Side-chain swaps in a minibinder against a Janus/Ocnus family protein

The binder covers a mostly helical surface of a Janus/Ocnus family protein from Nitrospirota, where hydrophobic side chains lie among charged ones and a few strands form one edge. All structures and outcomes here are model predictions, and none comes from an experiment.

Target sequence (possibly one domain of the protein): MKIYIINIMKTIIVNYAELYYLKISFQSLPDKYSGKFVQLSHNDNEYLVFAPKEFAKYHSNILEHFSKEMNLVGNYDTQNKRYDILEPEWYILGGGKFEIDRIKKELKLYDDSMAYGRFNDKGLKERLQNTEEFYGYTILIE

Starting binder, 66 residues: QSLADFLASGRLSPKAKEAFRNSTLAFFNLVQVRENPDATPEDLERAEREYERAIEAFHQALEDDQ

Here is the predicted structure of the unmutated complex.
Amino acid sequence: MKIYIINIMKTIIVNYAELYYLKISFQSLPDKYSGKFVQLSHNDNEYLVFAPKEFAKYHSNILEHFSKEMNLVGNYDTQNKRYDILEPEWYILGGGKFEIDRIKKELKLYDDSMAYGRFNDKGLKERLQNTEEFYGYTILIE
Amino acid sequence: QSLADFLASGRLSPKAKEAFRNSTLAFFNLVQVRENPDATPEDLERAEREYERAIEAFHQALEDDQ
């Protein structure tokens, strides 16, 4: 085969759950937990950023903090509780909710973000199963 | 090796891990203040400054690791 596939999407998982439970709430990481996630793209990369419900009331909370840690320029609209990234080639693809069962190795993604719309689930199950974080998980997308 | 790998992994230095924790704690506090109907504008400004300072410290810790 003479042609390589160019611009292969890589999926990067950022999960704030361990930090929240272990270092903020002083609990062990629960066997089952849930919350919100946002889906972003940057060039050839996909980012899925998970936060437990205790950490972020809105999808924009996740986006704002992730953006600040990644040193991205953005703007928080306090009236609409919406965060927008103002950097080239960064796109917010959507968001949703998640449920994780660490014992059964199950990840459920569902619902949407009021501010950002529903996440793009095309090919997402396979990409998640290929990550170190969710290798061996049963992925359910509703 | 993306920055997201540093954020999610145990490969951060102890200083960077602490700075990462501190920025996330400061952000959690900022969200609580924004949602508190009793918070004053001064409360919000203080939470915002503390968050920005914590983010700057995290970025400095990452630079120090390079």

At the outset, binder helix 1 touches target Y47 and M70, helix 2 runs across target L19, F55 and H65, and helix 3 lies along target K68 and E69. Each mutant is compared with the parent, the best design up to that point.

Mutant 1. Incorporating F27E and E52F is predicted to reduce affinity sharply. In the parent, F27 of helix 2 rests against target F55, N61, E64 and H65, and E52 of helix 3 forms a salt bridge with target K68. The mutant cannot be placed reliably on the target. Replacing a well-packed ring with an acid beside target E64 is a plausible cause, although the swaps are not separated.

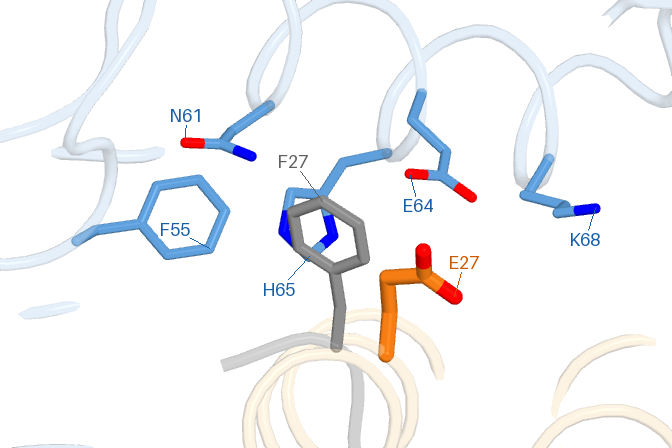
F27E beside target F55, N61, E64, H65 and K68, with the old side chain in gray, the new one in orange and target residues in blue. Throughout, dashed lines are the polar contacts of just the one model drawn; some don't hold up in repeat predictions, and the text doesn't count them.

Mutant 2. After R34V and E35Y, the binder is expected to hold the target more loosely than the parent does. These helix 2 positions lose their salt bridges, R34 with target E64 and E35 with target K57 and K81. V34 finds no lasting partner and Y35 only grazes target N61, so the uncharged replacements appear to offer little in return.

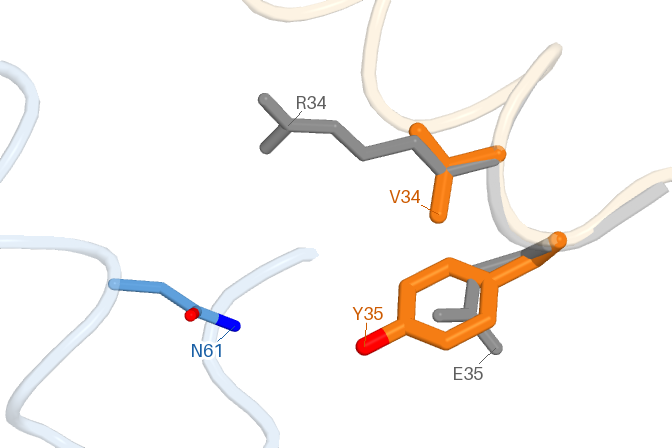
R34V and E35Y near target N61, with the old binder laid onto the new pose.

Mutant 3. The predicted outcome of L3N for engagement of the target is an improvement. L3 of helix 1 only packs against target M70, whereas asparagine keeps that contact and hydrogen bonds to the backbone of target E69. Binder A4 and A8 also gain backbone hydrogen bonds to target Y47 and K10, suggesting that helix 1 seats better. This mutant becomes the parent.

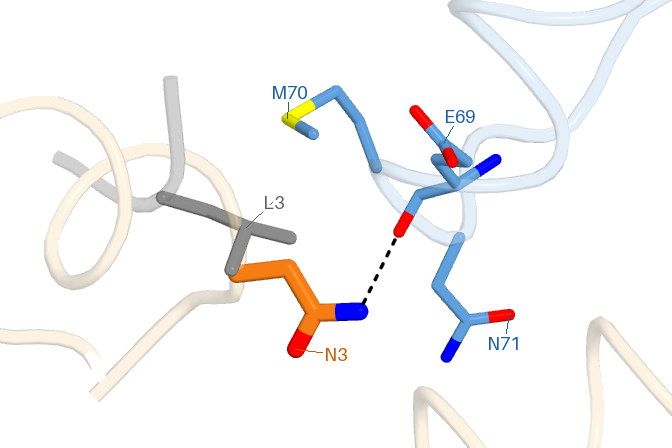
L3N beside target E69, M70 and N71, with the old binder laid onto the new pose.

Mutant 4. Under I55S and H59R, computed affinity moves far downward. On helix 3, I55 lies against target K68 and E69, while serine scarcely reaches K68. R59 keeps the histidine's hydrogen bond to the target K68 backbone but exchanges the one to E69 for one to N71. The pose shifts and helix 1 loses its new backbone bonds; either swap could be responsible.

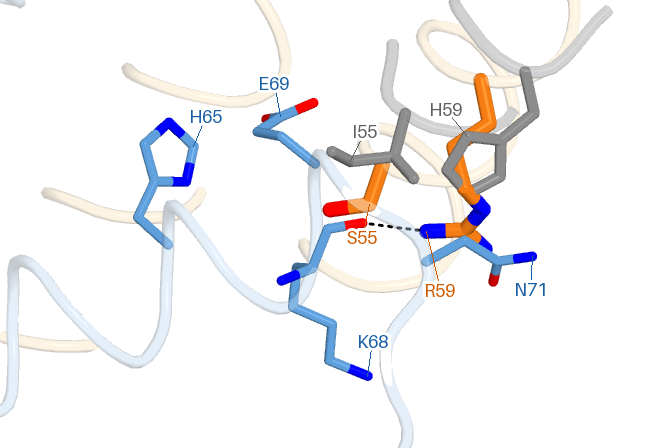
I55S and H59R beside target H65, K68, E69 and N71.

Mutant 5. L7I is predicted to have no appreciable effect on binding. Both side chains pack against target M70 from helix 1, as suits hydrophobic residues of equal size. The backbone hydrogen bonds of binder A4 and A8 disappear without evident cost, so they alone do not decide the outcome. The parent is retained.

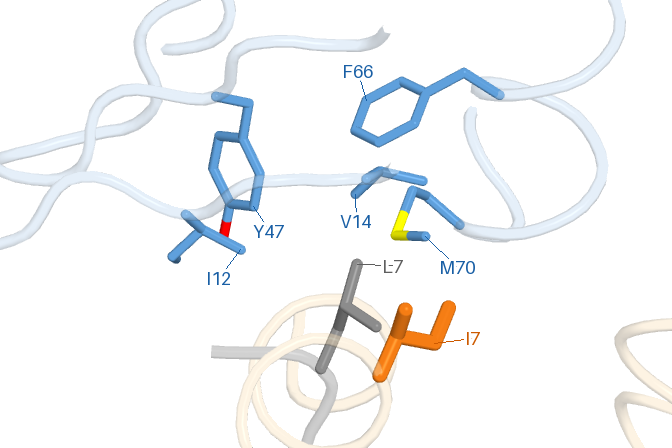
L7I among target I12, V14, Y47, F66 and M70.

Mutant 6. With Y51A, the binder is expected to bind the target much less avidly. Y51 of helix 3 hydrogen bonds to target H65 and packs against H65 and K68. Alanine keeps no stable contact, and the pose shifts. This single swap marks the tyrosine as an anchor, probably because it supplies both a broad ring and a polar tip.

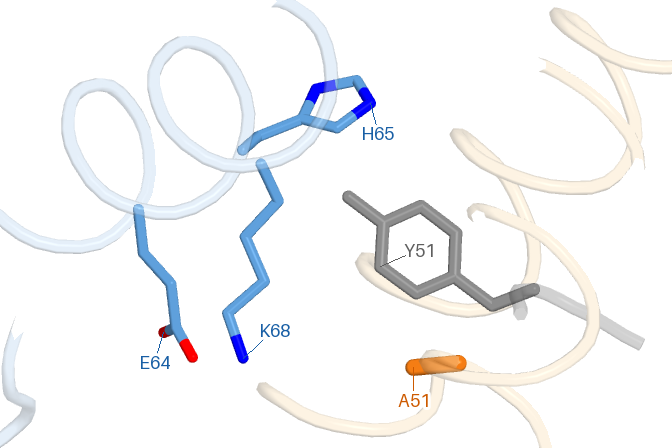
Y51A facing target E64, H65 and K68.

Mutant 7. Incorporating A4I, L7Q, F20M and Y51E greatly reduces predicted affinity. Position 4 moves from target Y47 and W90 to M70, while position 7 leaves M70 for K10 and I12. On helix 2, M20 keeps target L19 but loses Y16 and E69. E51 still hydrogen bonds to target H65 and adds a salt bridge with K68, yet the pose shifts. The new polar contacts evidently do not compensate, though no single swap can be blamed.

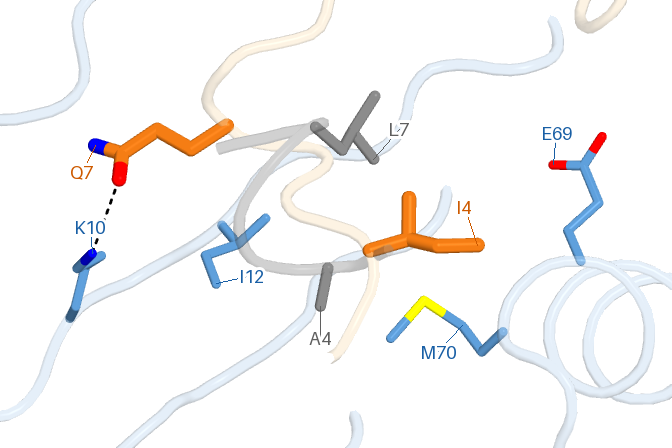
A4I and L7Q near target K10, I12, E69 and M70, with the old binder laid onto the new pose.

Mutant 8. After L7A and F28E, the modelled binder holds the target more loosely than the parent does. Alanine only brushes target M70, against which L7 packs. F28 of helix 2 sits among target Y16, Y20, P52 and F55, whereas glutamate just reaches Y20 and the similarly charged E54. The pose shifts, plausibly because both swaps remove hydrophobic bulk.

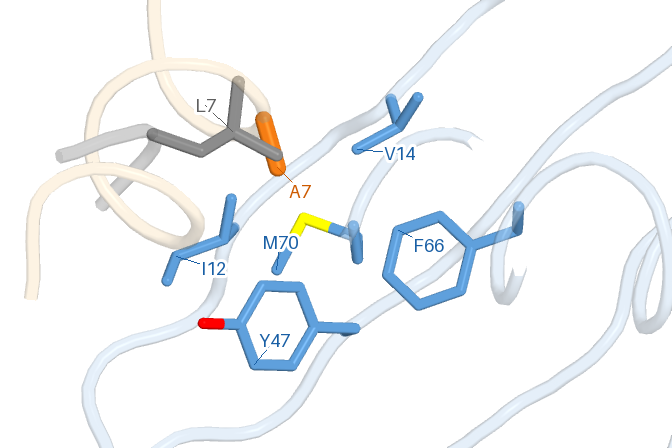
L7A among target I12, V14, Y47, F66 and M70.

Mutant 9. The computed outcome of A8N, R21E, Q32P and F58L is essentially no change. N8 keeps the alanine's contacts with target K10 and I12 and adds a hydrogen bond to Y47. E21 still packs against target L19 despite the reversed charge, L58 still packs against target E69, and P32 gives up only a faint contact with target F55. These positions seem tolerant, unless gains and losses cancel. The parent is retained.

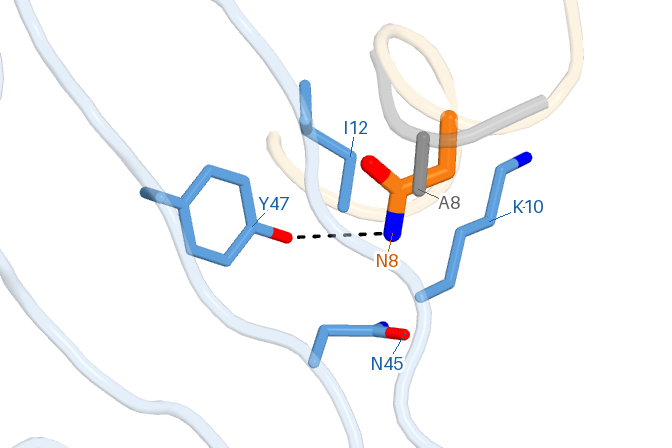
A8N beside target K10, I12, N45 and Y47.

Mutant 10. Under R21A and L25F, predicted affinity moves upward. On helix 2, alanine preserves the arginine's contact with target L19, and F25 extends the leucine's packing from target K23 to L19 as well. The ring may cover this patch better, or removing a positive charge near target K23 may help. Both swaps pass into the new parent.

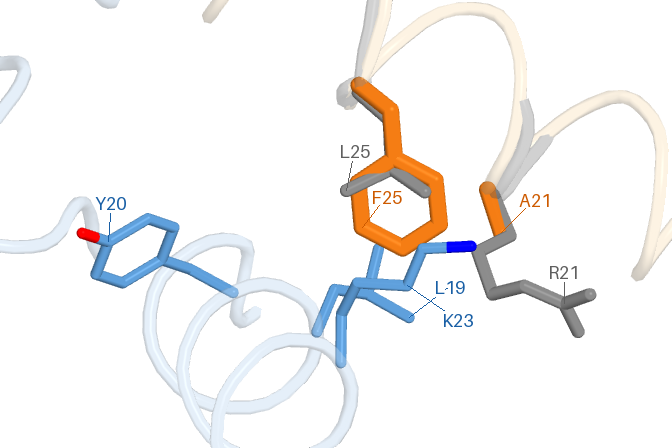
R21A and L25F beside target L19, Y20 and K23.

Mutant 11. N22D is predicted to be neutral for binding. Neither asparagine nor aspartate at this helix 2 position makes a persistent contact with the target. A salt bridge appears between binder E52 and target K68 without evident benefit, and the parent is retained.

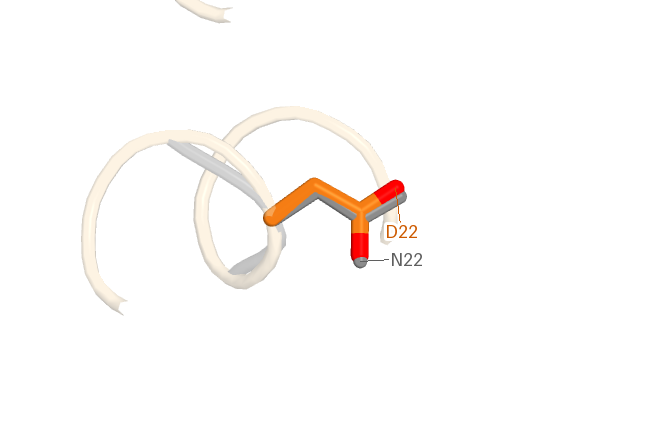
N22D, with no target residue close enough to be drawn.

Mutant 12. With A4G and Y51R, the binder is expected to bind far less avidly. Glycine keeps the backbone hydrogen bond to target Y47 but loses the packing against W90. R51 hydrogen bonds to target H65 and pairs with E64, but brings positive charge close to K68, and binder T24 loses hold of H65. As in mutant 7, a charged side chain seems a poor substitute for the tyrosine ring, although position 4 changes in both.

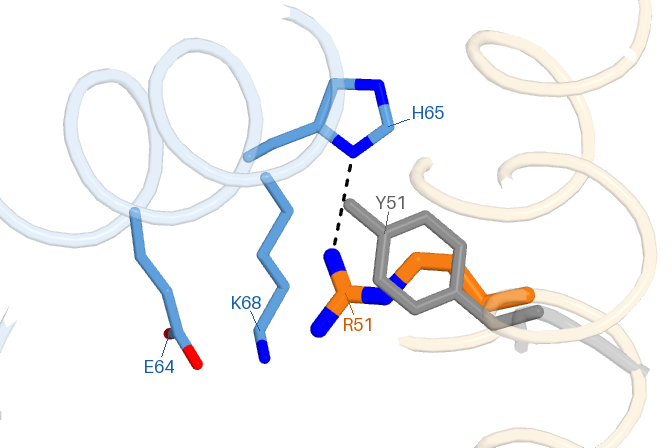
Y51R beside target E64, H65 and K68.

Mutant 13. Incorporating S23P is predicted to reduce affinity steeply. S23 of helix 2 hydrogen bonds to target E69, whereas proline can only pack against it. Binder N3, A4 and A8 also lose their hydrogen bonds to the target. The missing hydroxyl is a likely cause, and proline may additionally strain the helix.

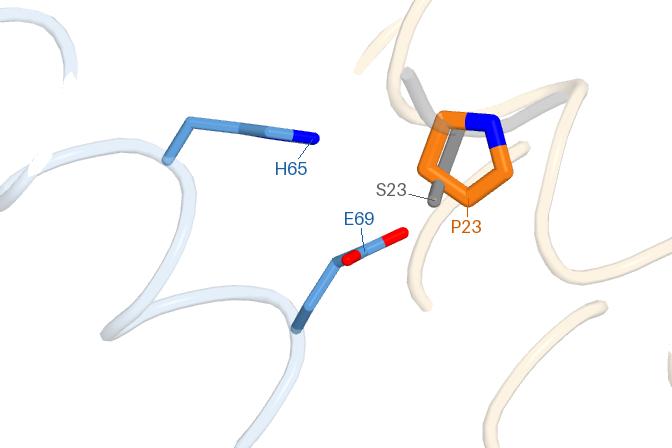
S23P beside target H65 and E69.

Mutant 14. After S9T, F20Q, N22D and V31Q, the binder is predicted to hold the target more tightly than the parent does. Q20 gives up the ring's contact with target Y16, keeps L19 and E69, and adds a hydrogen bond to E69. D22, neutral alone in mutant 11, now forms a salt bridge with target K23. T9, like the serine, only grazes target K10, and Q31 touches target F55 more lightly than valine. The new polar pairings may explain the gain, but no swap can be credited individually. All four enter the new parent.

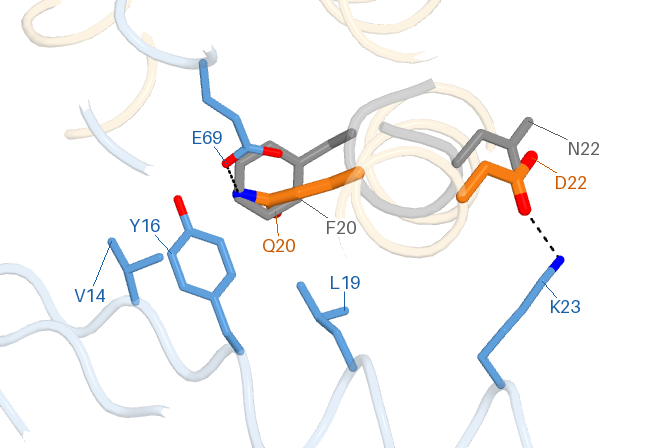
F20Q and N22D near target V14, Y16, L19, K23 and E69.

Mutant 15. The predicted outcome of S23I and F28M is a large loss. I23 packs against target H65 but cannot hydrogen bond to E69. M28 retains the ring's partners, target Y20, E54 and F55. Together with mutant 13, this points to the serine's hydrogen bond, though methionine may also fit less well than phenylalanine.

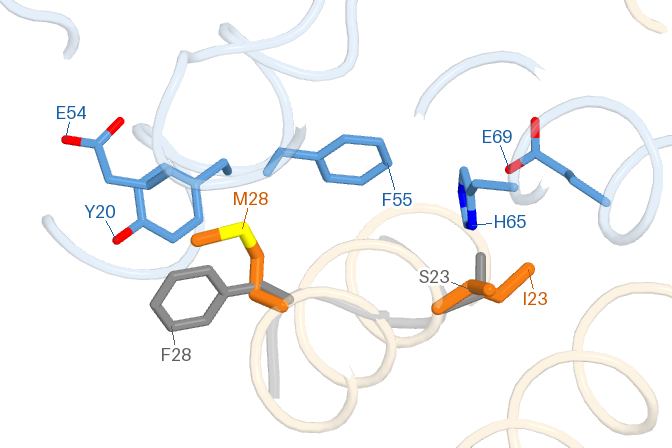
S23I and F28M beside target Y20, E54, F55, H65 and E69.

Mutant 16. Under N3D, computed affinity moves downward. Aspartate loses both the hydrogen bond to the target E69 backbone and the packing against M70, and binder A4 and A8 lose their backbone bonds. A carboxylate cannot donate a hydrogen bond as the amide does, and is probably repelled by target E69.

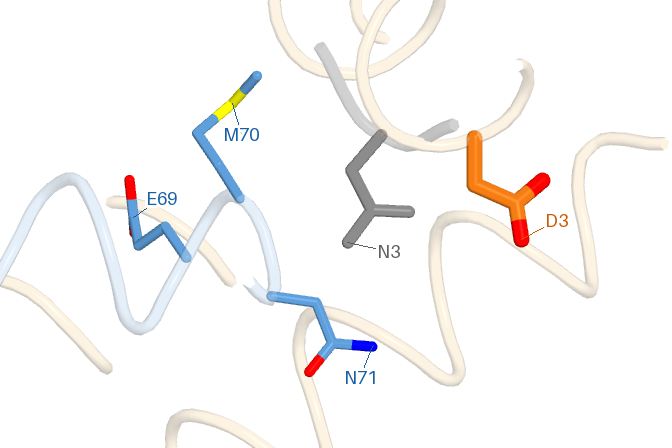
N3D near target E69, M70 and N71.

Mutant 17. N3P, A16S, D22N and F25L together have no clear effect on predicted binding. P3 lacks the hydrogen bond to target E69 but packs against M70 and N71, so an uncharged residue that keeps contact may suffice here. Position 16 stays off the interface. N22 replaces the salt bridge to target K23 with a hydrogen bond, and L25 keeps target K23 while trading I24 for Y20. The parent is retained.

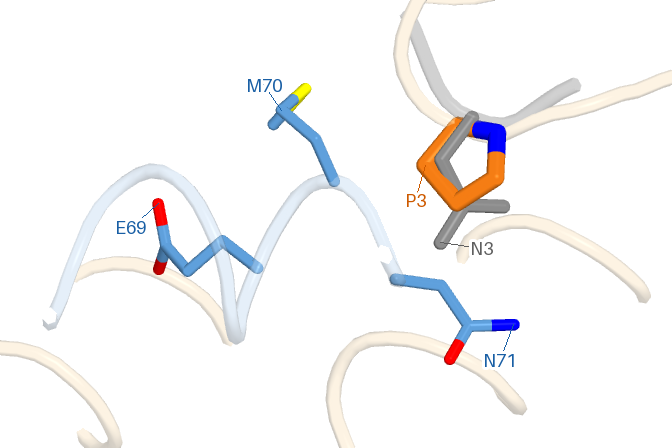
N3P beside target E69, M70 and N71.

Mutant 18. With A4I, F27G, E52D and F58R, the modelled binder binds much less avidly. I4 keeps target M70 but exchanges Y47 and W90 for I12. G27 forfeits nearly all the ring's packing against target F55, N61, E64 and H65. D52 only brushes target K68, which E52 does not steadily contact in this parent, and R58 adds a salt bridge to the existing contact with target E69. The missing F27 ring is the likeliest cause, echoing mutant 1, but it is not isolated.

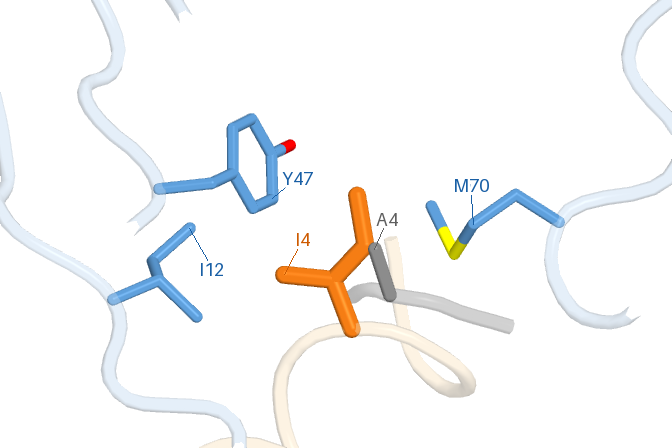
A4I near target I12, Y47 and M70, with the old binder laid onto the new pose.

Mutant 19. Incorporating D5S is predicted to reduce affinity. D5 of helix 1 touches target H42 and Y47 only lightly, and serine makes no consistent contact. So small a change in contacts does not explain the loss. The parent is retained.

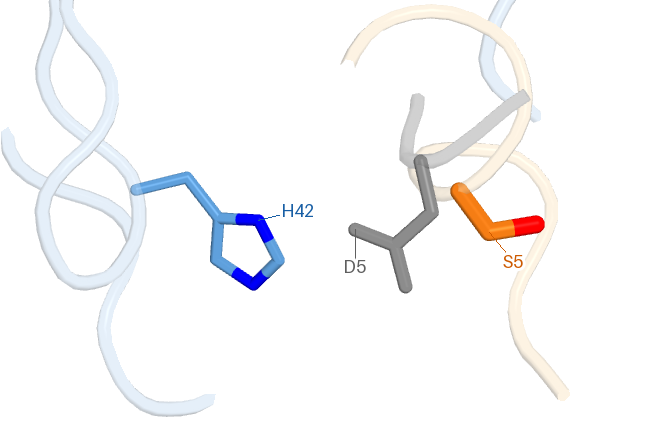
D5S near target H42.

The best design overall is mutant 14, which carries L3N, S9T, F20Q, R21A, N22D, L25F and V31Q. Its interface is modelled with confidence, and it is predicted to bind far better than the starting binder.

Final binder: QSNADFLATGRLSPKAKEAQADSTFAFFNLQQVRENPDATPEDLERAEREYERAIEAFHQALEDDQ

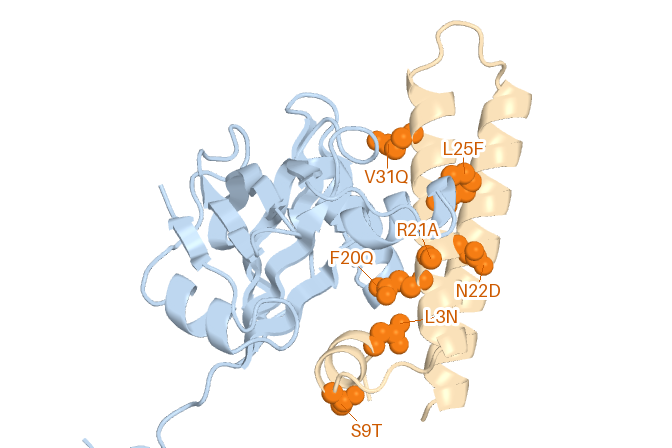
The final complex, with the target in pale blue, the binder in pale orange and side chains that differ from the start as orange spheres.

The predictions favor a binder built around target H65 and E69. Single swaps give the firmest support to binder Y51, whose ring and hydroxyl engage target H65, and S23, whose small polar side chain bonds to target E69. Combined swaps suggest also keeping aromatic F27 and F28 against target F55 and its neighbors, I55 and H59 along target K68 and E69, and R34 opposite target E64. Binder T24 adds a hydrogen bond to target H65 but is never varied.

On helix 1, the predictions favor uncharged asparagine at position 3, aspartate over serine at 5, and leucine or isoleucine at 7 against target M70. Alanine is the safer choice at 4, though its replacements appear only alongside other swaps. Near target L19 and K23, binder Q20, A21, D22 and F25 are favored as a group, with some latitude at 21, 22 and 25. The changes to avoid are an acid at binder position 3, loss of the hydroxyl at 23, and small or charged replacements for the rings at 27, 28 and 51, even when the mutant gains a salt bridge.